# Fitting a nanobody to a DUF4729 protein

The target is a DUF4729 domain-containing protein from Cellia. Its binding site consists mostly of β-strands and neighbouring loops, mixing hydrophobic side chains with polar and charged ones.

Target sequence: MQRLKLIRKPTQQQQQQQQQQQKPAASKLTKSNTIAPAHCPQPDCDQILLASNFLQHYLRDHSHLNFIAIEDRETMLFQFEESAFPLNEPFCLGILAYGGREPCRPENRPAAVGYATENQFLPQQYKYLKDFLPVLVMGCRTTRFHEEVAVEVHQQGEERNVSLVFWLLTMSTSVPLLGYLSVSDVLLRHRRRSMVKLRELTNSSSEFPGIGCLSKEWNLLQLQRKEIDVLSHGGTSLIKLEVMIDGPC

Starting nanobody: QVQLQESGGGLVQAGGSLRLSCAASGNIKPSYYRGWYRQAPGKERELVASITIGGRTDYADSVKGRFTISRDNAKNTVYLQMNSLKPEDTAVYYCAASDSAVIFLSSSHPDGFDYWGQGTQVTVSS

Modelled complex:
């Protein structure tokens, strides 16, 4: 399945493994990243997540999801069509394993510098990701972001009030993290971009109306129907989502 | 399990046309995405065109307006019609398929597709 695709990138993986082997003691590790357990946000999943088992759970039980390791400021581009996703049900476009601000140096990985918790229980092929921060790329097609448009809902029976929202979800870190989300048409000519804070996983992350609680914060990118129609050329074209994570120094 | 076989490559003069085909076998249902990649000598593999099971398409800027991707789900085959060919279109062309409704689009991570063909050479002479 798609989790095996990460293995097919040996140059970056081999460099990271070599640098990890060069790193001496883990004398600077902190224990400040204890967080409350949360339910997995995937539909029909009852797994209780901790920072330590988060990546292992996704690699084992959600292996159908796209998975890729990324470095700081590396741009990931997802391509999809709006109609592939259900209404009012959060979906995951993929999982990013974020390696920190200074790629190629294992001592600069999120867990090694102490702002993230070490991933545990990883399969042998993924043990090099122990110091990476897992990040979910989440989206939703929702009618519940239109709290100020209740009068207009009665005028047509179509998808007039559907919003498309995106956010980044991870376990708690000792410092806030930023991401950049950009939605564009297939020609990269029209785009909506937002800087977002990575959001901490909570029990409300898996269900609507938990989406509605996010509407007034700097932690999501929201597109209205008119914007979606421009980007998709009236539903005839694919939409691109660009994701980048910008971590602390 | 899914096997992809390209055909239709060859040598063509600049300004000419070529049509690539890619038949899939070993699957019961058509993959959600089909695509064409190319790799020129000394360069990274790049996505040229993609198409969903519903017929939605995307193209690289360098081929937009000259190349057309299409698919025949009944024949489990995807096509790439290449018109107004230029010497810089010279490359090995690979077809690809994915069952996911979301694909990665990055030269740094070409593994956005699950299944790959063996490739067919396209050479455009000046």
């Amino acid at each position: 399945m798609q989790r095996l695709k990460l293995i097919r990138k040996p140059t970056q993986q081999q460099q990271q493994q070599q640098q990890q082997q060069q790193k001496p003691a883990a004398s600077k590790l902190t224990k400040s990243n204890t967080i409350a357990p949360a339910h997995c946000p995937q539909p029909d999943c009852d797994q209780i997540l901790l920072a330590s088992n988060f990546l292992q759970h996704y690699l084992r039980d959600h292996s159908h999801l796209n998975f890729i390791a990324i470095e700081d400021r590396e741009t990931m581009l997802f391509q999809f069509e709006e109609s592939a996703f259900p209404l009012n049900e959060p979906f995951c476009l993929g999982i990013l394993a974020y390696g920190g601000r200074e790629p190629c140096r294992p001592e600069n990985r999120p867990a090694a510098v102490g702002y993230a918790t070490e991933n545990q229980f990883l399969p042998q092929q993924y043990k090099y990701l122990k110091d990476f921060l897992p990040v979910l790329v989440m989206g939703c097609r929702t009618t519940r972001f239109h709290e100020e448009v209740a009068v207009e809902v009665h005028q047509q029976g179509e998808e007039r009030n559907v919003s498309l929202v995106f956010w980044l979800l991870t376990m708690s870190t000792s410092v806030p993290l930023l991401g950049y989300l950009s939605v564009s048409d297939v020609l990269l000519r029209h785009r909506r971009r937002s800087m977002v804070k990575l959001r901490e996983l909570t029990n409300s992350s898996s269900e609507f109306p938990g989406i509605g609680c996010l509407s007034k914060e700097w932690n999501l990118l929201q597109l209205q129907r008119k914007e979606i129609d421009v980007l998709s050329h009236g539903g005839t074209s694919l939409i691109k989502l660009e994701v980048m994570i910008d971590g602390p120094c | 399990q899914v096997q992809l076989q390209e055909s239709g490559g060859g040598l063509v003069q600049a300004g000419g046309s070529l049509r690539l085909s890619c038949a899939a076998s070993g699957n019961i249902k058509p993959s959600y995405y089909r695509g064409w990649y190319r790799q020129a000598p000394g360069k990274e593999r790049e996505l040229v065109a993609s198409i969903t099971i519903g017929g939605r398409t995307d193209y690289a800027d360098s081929v937009k307006g000259r190349f057309t991707i299409s698919r025949d789900n009944a024949k489990n085959t995807v096509y790439l019609q290449m018109n107004s060919l230029k010497p810089e279109d010279t490359a090995v062309y690979y077809c690809a398929a994915s069952d996911s409704a979301v694909i990665f689009l990055s030269s740094s991570h070409p593994d956005g597709f699950d299944y790959w063909g063996q490739g067919t050479q396209v050479t455009v002479s000046s």

Nothing here is measured: all structures and outcomes are computed predictions. Residues are numbered sequentially along each chain, not by an antibody scheme. Mutations are always in the binder and are made on the template, meaning the best design so far.

At the start, Ile103 and Leu105 in the binder's CDR3 loop form backbone hydrogen bonds with target Gln79 and Leu77, as adjacent β-strands do. In CDR2, Arg56 and Asp58 form salt bridges with target Glu81 and Lys240, respectively.

## 1. Positions 32, 33, 98 and 102

This design has asparagine in place of Tyr32, alanine in place of Tyr33, isoleucine in place of Ser98 and phenylalanine in place of Val102. Its predicted affinity falls far below the template's.

In the template, Tyr32 hydrogen-bonds to target Glu81, Tyr33 bonds to the backbone of target Gln79, and Val102 lies against target Phe78 and Leu93. The variant cannot be placed reliably. Lost hydrogen bonds or crowding at 102 are plausible causes, but cannot be separated.

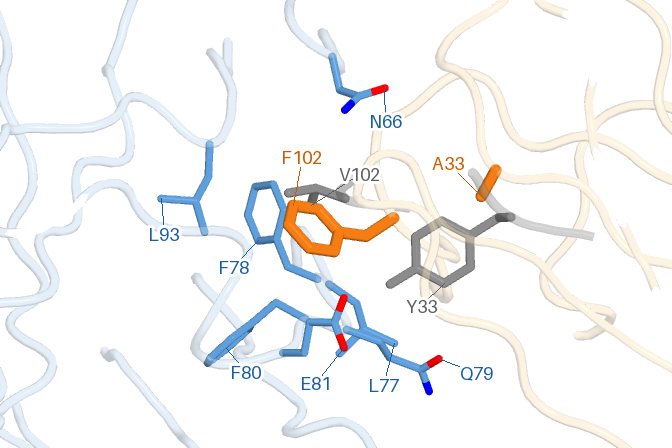
Phenylalanine in place of Val102 and alanine in place of Tyr33 near target Phe78, Gln79 and Leu93, with old side chains gray, new ones orange and target residues blue. Only one of the repeated predictions is pictured each time, with dashes for its possible hydrogen bonds; the text goes by what most predictions agree on, which may be fewer bonds.

## 2. Positions 33 and 106

With arginine in place of Tyr33 and glutamate in place of Ser106, the nanobody is expected to bind far less readily.

Ser106 has no regular partner in the template, whereas Tyr33 bonds to target Gln79. Trading that aromatic ring for a charge could be costly, although the modelled complex is too uncertain to show it.

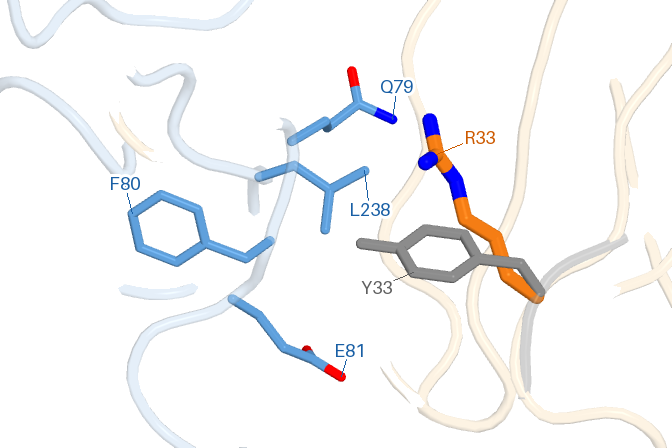
Arginine in place of Tyr33, overlaid on the template's pose beside target Gln79, Glu81 and Leu238.

## 3. Positions 98 and 114

The mutations are glycine in place of Ser98 and asparagine in place of Asp114. The computed verdict is strongly destabilizing for binding.

The contacts do not explain this: Ser98 has no lasting ones, Asp114 only grazes target Gln2, and the variant finds no dependable binding position. Both residues may help hold CDR3 in shape.

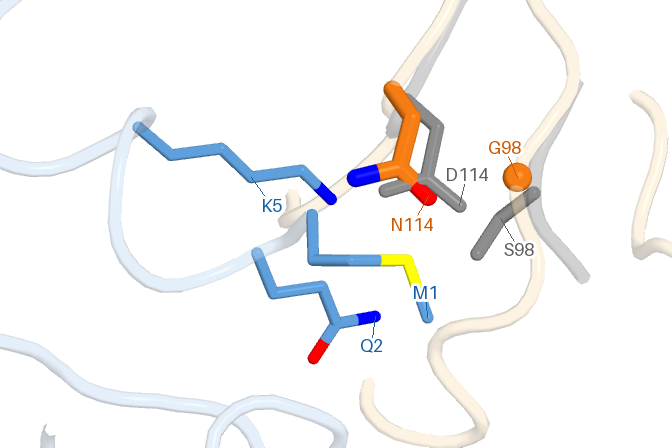
Asparagine in place of Asp114 and glycine in place of Ser98, overlaid on the template's pose near target Met1, Gln2 and Lys5.

## 4. Positions 50, 98, 102 and 104

When the template takes phenylalanine in place of Ser50, methionine in place of Ser98, threonine in place of Val102 and valine in place of Phe104, predicted binding declines sharply.

Ser50 originally hydrogen-bonds to target Gln79, while Val102 and Phe104 both touch target Phe78. No trustworthy arrangement emerges for the variant. A more polar 102 and a smaller 104 may cover that hydrophobic surface poorly, and phenylalanine at 50 lacks serine's hydroxyl.

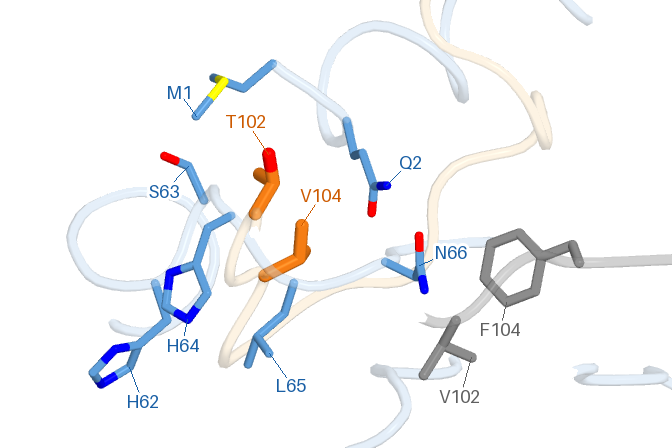
Valine in place of Phe104 and threonine in place of Val102, overlaid on the template's pose with target His64, Leu65 and Asn66.

## 5. Positions 56 and 104

This design has leucine in place of Arg56 and methionine in place of Phe104. Its computed affinity improves, and it becomes the template.

Leu56 gives up arginine's salt bridge to target Glu81 and hydrogen bond to target Gly235, yet still rests against Glu81 and the target loop from Thr236 to Leu238. Met104 keeps contact with target Asn66, Ile68 and Phe78 and adds Met76, while binder Val102 now reaches target Phe80. Flexible methionine may fit this surface better than a rigid ring, though either mutation could supply the gain.

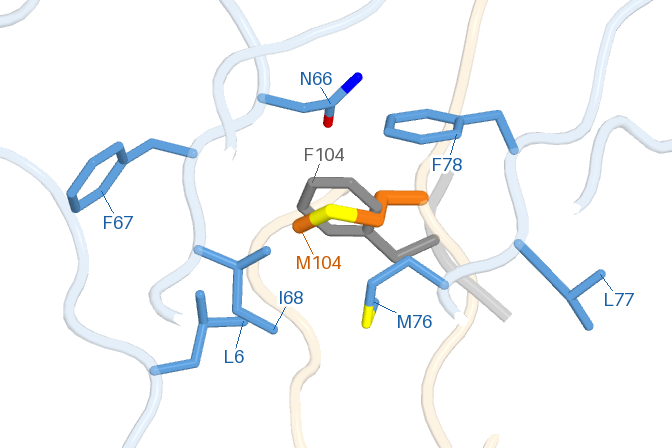
Methionine in place of Phe104 among target Asn66, Ile68, Met76 and Phe78.

## 6. Position 33

With phenylalanine in place of Tyr33, the nanobody is predicted to bind more readily. The mutation is carried forward.

Removing the hydroxyl ends the hydrogen bond to the backbone of target Gln79. The ring now meets target Leu238, and binder Asp58 gains a hydrogen bond to Gln79. A buried hydroxyl must shed its water, so the original bond may have been worth less than this hydrophobic contact.

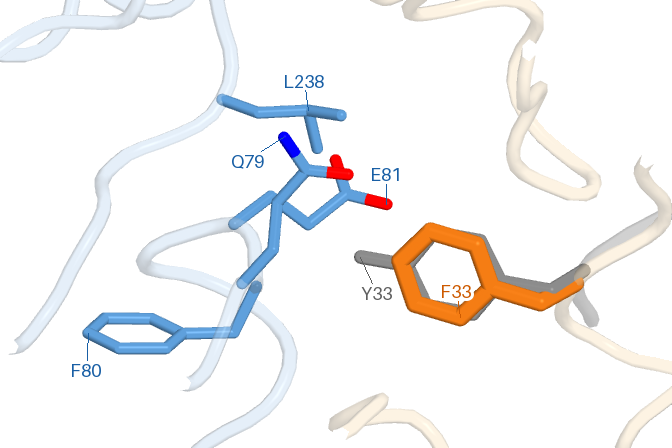
Phenylalanine in place of Tyr33 beside target Gln79 and Leu238.

## 7. Positions 32, 58 and 112

The mutations are aspartate in place of Tyr32, glycine in place of Asp58 and leucine in place of Gly112. They are predicted to destabilize binding severely, so the template stands.

The binder shifts, and none of the new residues holds a contact. Gly58 loses aspartate's salt bridge to target Lys240, hydrogen bond to Gln79 and contact with Val186. Asp32 loses the bond to target Glu81 and may repel it. Either loss could help dislodge the binder, as could added bulk at 112.

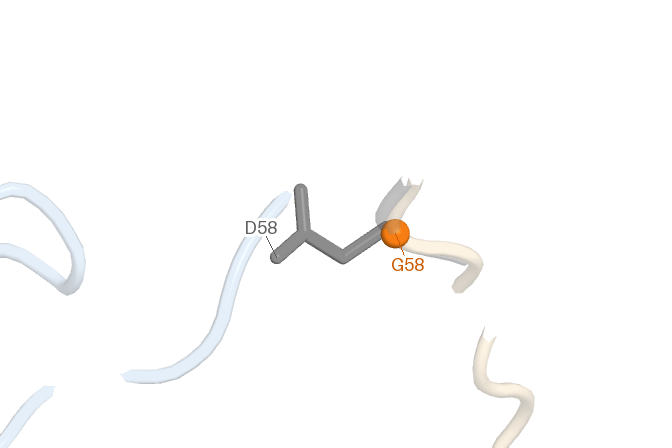
Glycine in place of Asp58, with the old binder overlaid on the new pose and no target residue near enough to draw.

## 8. Positions 34, 57, 102 and 103

When the template takes methionine in place of Arg34, alanine in place of Thr57, isoleucine in place of Val102 and leucine in place of Ile103, modelled binding improves. All four mutations are kept.

Ile102 has the same target partners as valine: Phe78, Phe80, Phe91 and Leu93, plus Asn66 through its own backbone. Leu103 preserves the backbone pairing with target Gln79, and Met34 and Ala57 make no persistent contact. Isoleucine's extra carbon may fill the hydrophobic patch better, but the contacts do not identify the cause.

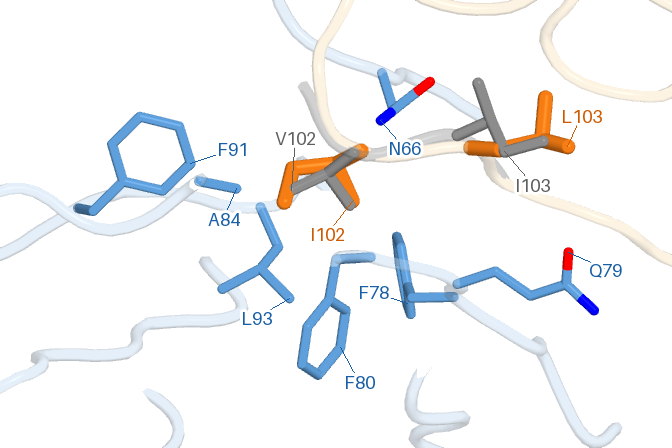
Isoleucine in place of Val102 and leucine in place of Ile103 near target Phe78, Gln79, Phe80, Phe91 and Leu93.

## 9. Positions 52 and 106

This design has serine in place of Thr52 and lysine in place of Ser106. Its predicted affinity is about level with the template's, and it is not adopted.

Ser52 retains the hydrogen bond to target Glu81, and the backbone of binder Gly54 adds another. Lys106 keeps contact with target Met76, reaches Ile68 and forms a salt bridge with Glu74. Extra contacts need not pay: desolvating and immobilizing a lysine may cancel their benefit.

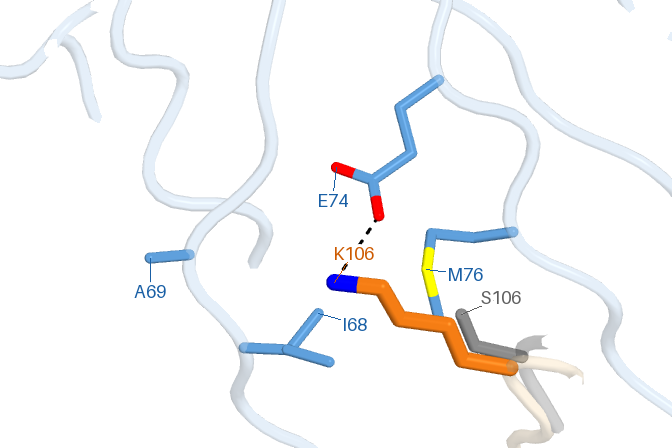
Lysine in place of Ser106 near target Ile68, Glu74 and Met76.

## 10. Positions 33, 102 and 110

With methionine in place of Phe33, phenylalanine in place of Ile102 and leucine in place of Pro110, the nanobody is expected to bind much less readily.

The template's Phe33 touches target Leu238, and its Ile102 sits in the aromatic patch. The variant has no reliable placement, like design 1, which also carries Phe102. The ring may be too large there, although both designs alter position 33 too.

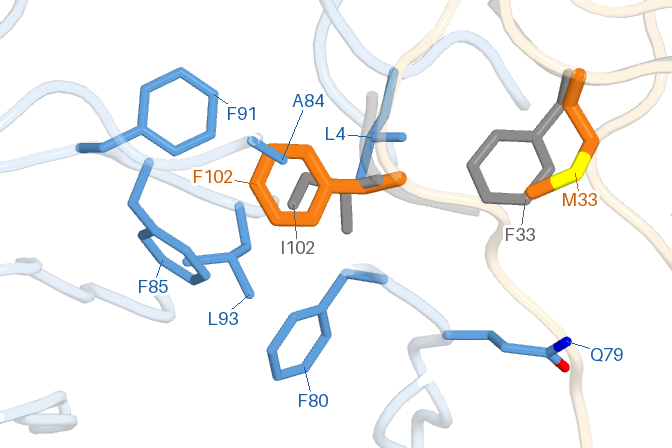
Phenylalanine in place of Ile102 and methionine in place of Phe33, with target Phe80, Phe85, Phe91 and Leu93.

## 11. Position 101

The mutation is proline in place of Ala101. The computed verdict is roughly neutral for binding, leaving the template unchanged.

Either residue lies against target Ala84. Proline restricts the backbone, so its tolerance suggests that the loop already has a compatible shape.

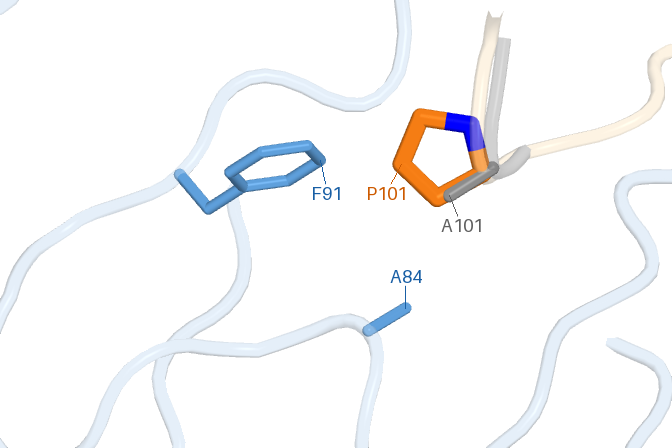
Proline in place of Ala101 beside target Ala84 and Phe91.

## 12. Positions 32 and 33

When the template takes asparagine in place of Tyr32 and serine in place of Phe33, predicted binding declines.

The hydrogen bond from 32 to target Glu81 and the contact from 33 to target Leu238 both vanish. These shorter, polar side chains probably cannot reach the target from CDR1.

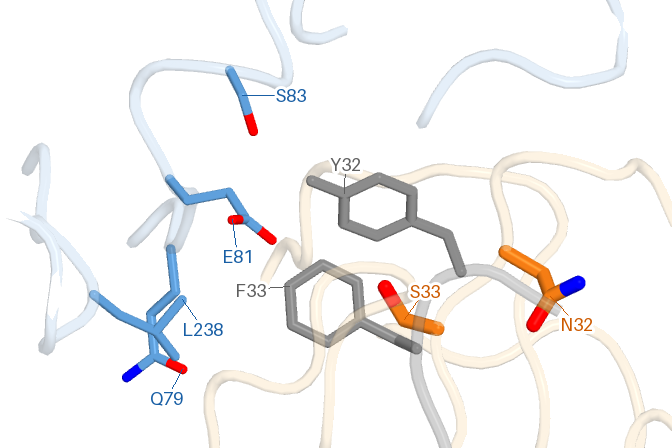
Asparagine in place of Tyr32 and serine in place of Phe33 near target Glu81 and Leu238.

## 13. Positions 52, 101 and 108

This design has serine in place of Thr52, proline in place of Ala101 and asparagine in place of Ser108. Its computed affinity rises, making it the new template.

As in design 9, Ser52 and the Gly54 backbone both bond to target Glu81. Binder Met104 also reaches target Ile7. However, binder Tyr32 loses its bond to Glu81, Pro101 only skims the target, and Asn108 merely brushes target Glu74, to which serine hydrogen-bonds. Ser52 and Pro101 each appear in an earlier neutral design, suggesting that Asn108 or the combination matters, but the contacts do not settle which.

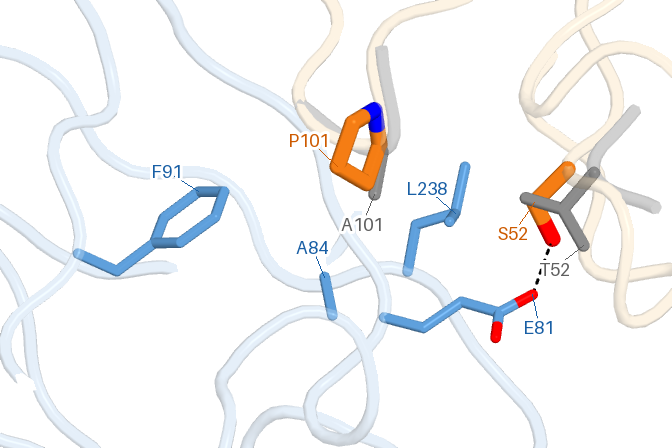
Serine in place of Thr52 and proline in place of Ala101, with target Glu81, Ala84, Phe91 and Leu238.

## 14. Positions 98, 99 and 105

With tryptophan in place of Ser98, proline in place of Asp99 and tyrosine in place of Leu105, the nanobody is predicted to bind far less readily.

Tyr105 keeps the backbone pairing with target Leu77 and even adds a hydrogen bond to Gln79. But the light contacts of 98 and 99 near target Arg3 disappear, binder Met104 leaves target Ile7, and binder His109 no longer rests against target Glu74. This suggests a distorted CDR3 loop, for which the added bond cannot compensate.

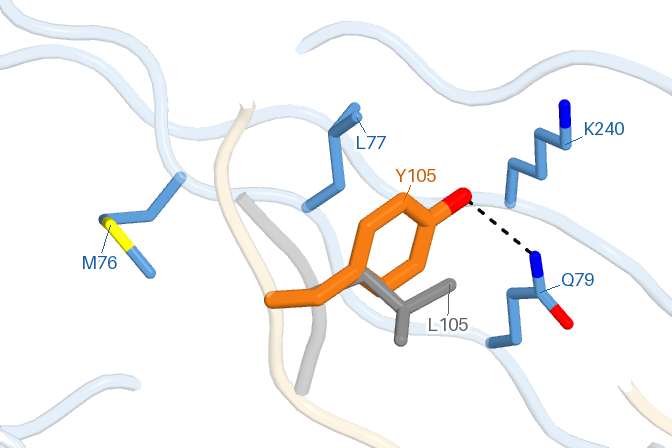
Tyrosine in place of Leu105 near target Leu77, Gln79 and Lys240.

## 15. Position 110

The mutation is alanine in place of Pro110. It is predicted to be about neutral for binding and is not retained.

Alanine loses proline's contacts with target Ile7 and Arg8, and binder His109 loses its hydrogen bond to target Glu74, while binder Pro101 settles against target Ala84. The lost contacts apparently contribute little, or are offset.

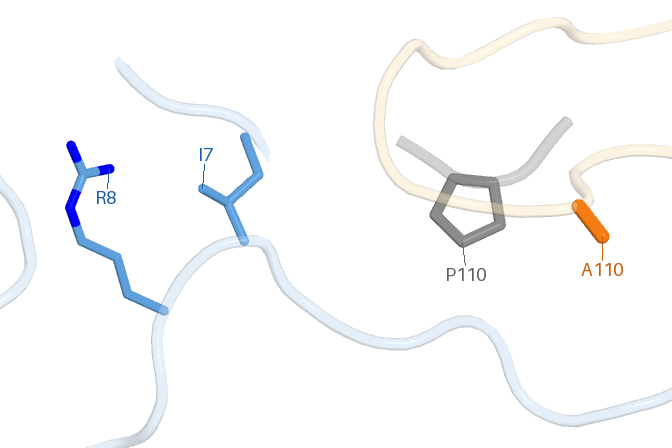
Alanine in place of Pro110 beside target Ile7 and Arg8.

## 16. Positions 98, 99, 105 and 108

When the template takes valine in place of Ser98, glutamate in place of Asp99, isoleucine in place of Leu105 and tryptophan in place of Asn108, modelled binding drops steeply.

Ile105 preserves leucine's contacts, and Trp108 leans on target Glu74. Binder His109 loses its bond to Glu74 and its contact with target Ile68, and positions 98 and 99 no longer graze the target. Design 15 tolerates losing that bond, so a broader change in loop shape seems the likelier cause.

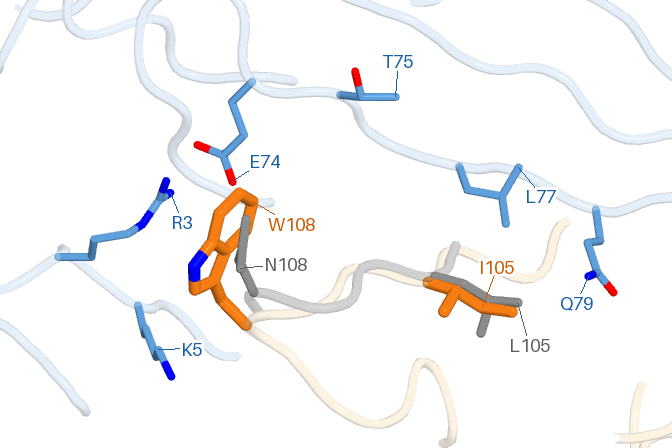
Isoleucine in place of Leu105 and tryptophan in place of Asn108 near target Glu74, Leu77 and Gln79.

## What this target wants from a binder

Design 13 is the best overall, with a confidently modelled interface and predicted binding far better than at the start. It accumulates the mutations of designs 5, 6, 8 and 13.

Final nanobody: QVQLQESGGGLVQAGGSLRLSCAASGNIKPSYFMGWYRQAPGKERELVASISIGGLADYADSVKGRFTISRDNAKNTVYLQMNSLKPEDTAVYYCAASDSPILMLSSNHPDGFDYWGQGTQVTVSS

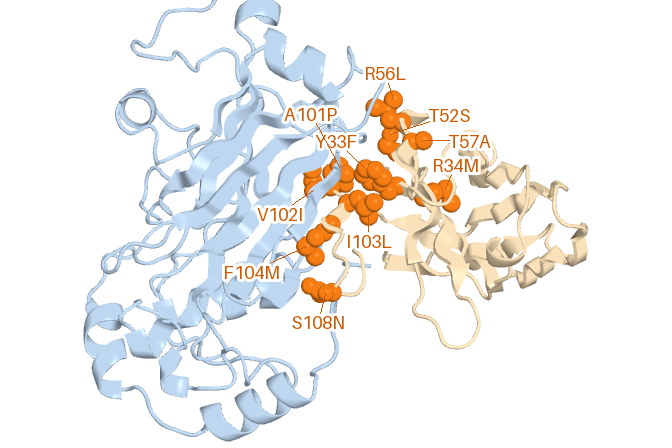
The final complex, with the target pale blue, the binder pale orange and side chains that differ from the start as orange spheres.

The predictions favor a CDR3 whose backbone at 103 and 105 pairs with target Gln79 and Leu77. Alongside it, they favor a branched aliphatic residue such as isoleucine at 102, against target Phe78, Phe80, Phe91 and Leu93, and a flexible hydrophobic one such as methionine at 104, spanning target Ile68, Met76 and Phe78.

In the other loops, they favor phenylalanine at 33 against target Leu238, the only gain traced to a single mutation. The best design also has a small hydroxyl side chain at 52 for target Glu81, leucine at 56 against the target's Thr236 to Leu238 loop, and aspartate at 58 for target Lys240 and Gln79.

The predictions disfavor designs that remove the ring at 33, put phenylalanine or threonine at 102, discard Asp58 or replace Ser98, though each of these is tested only alongside other mutations. At the rim, gaining or losing contacts at 106 or 110 makes little predicted difference, which suggests preserving the strand pairing, hydrophobic fit and CDR3 shape first.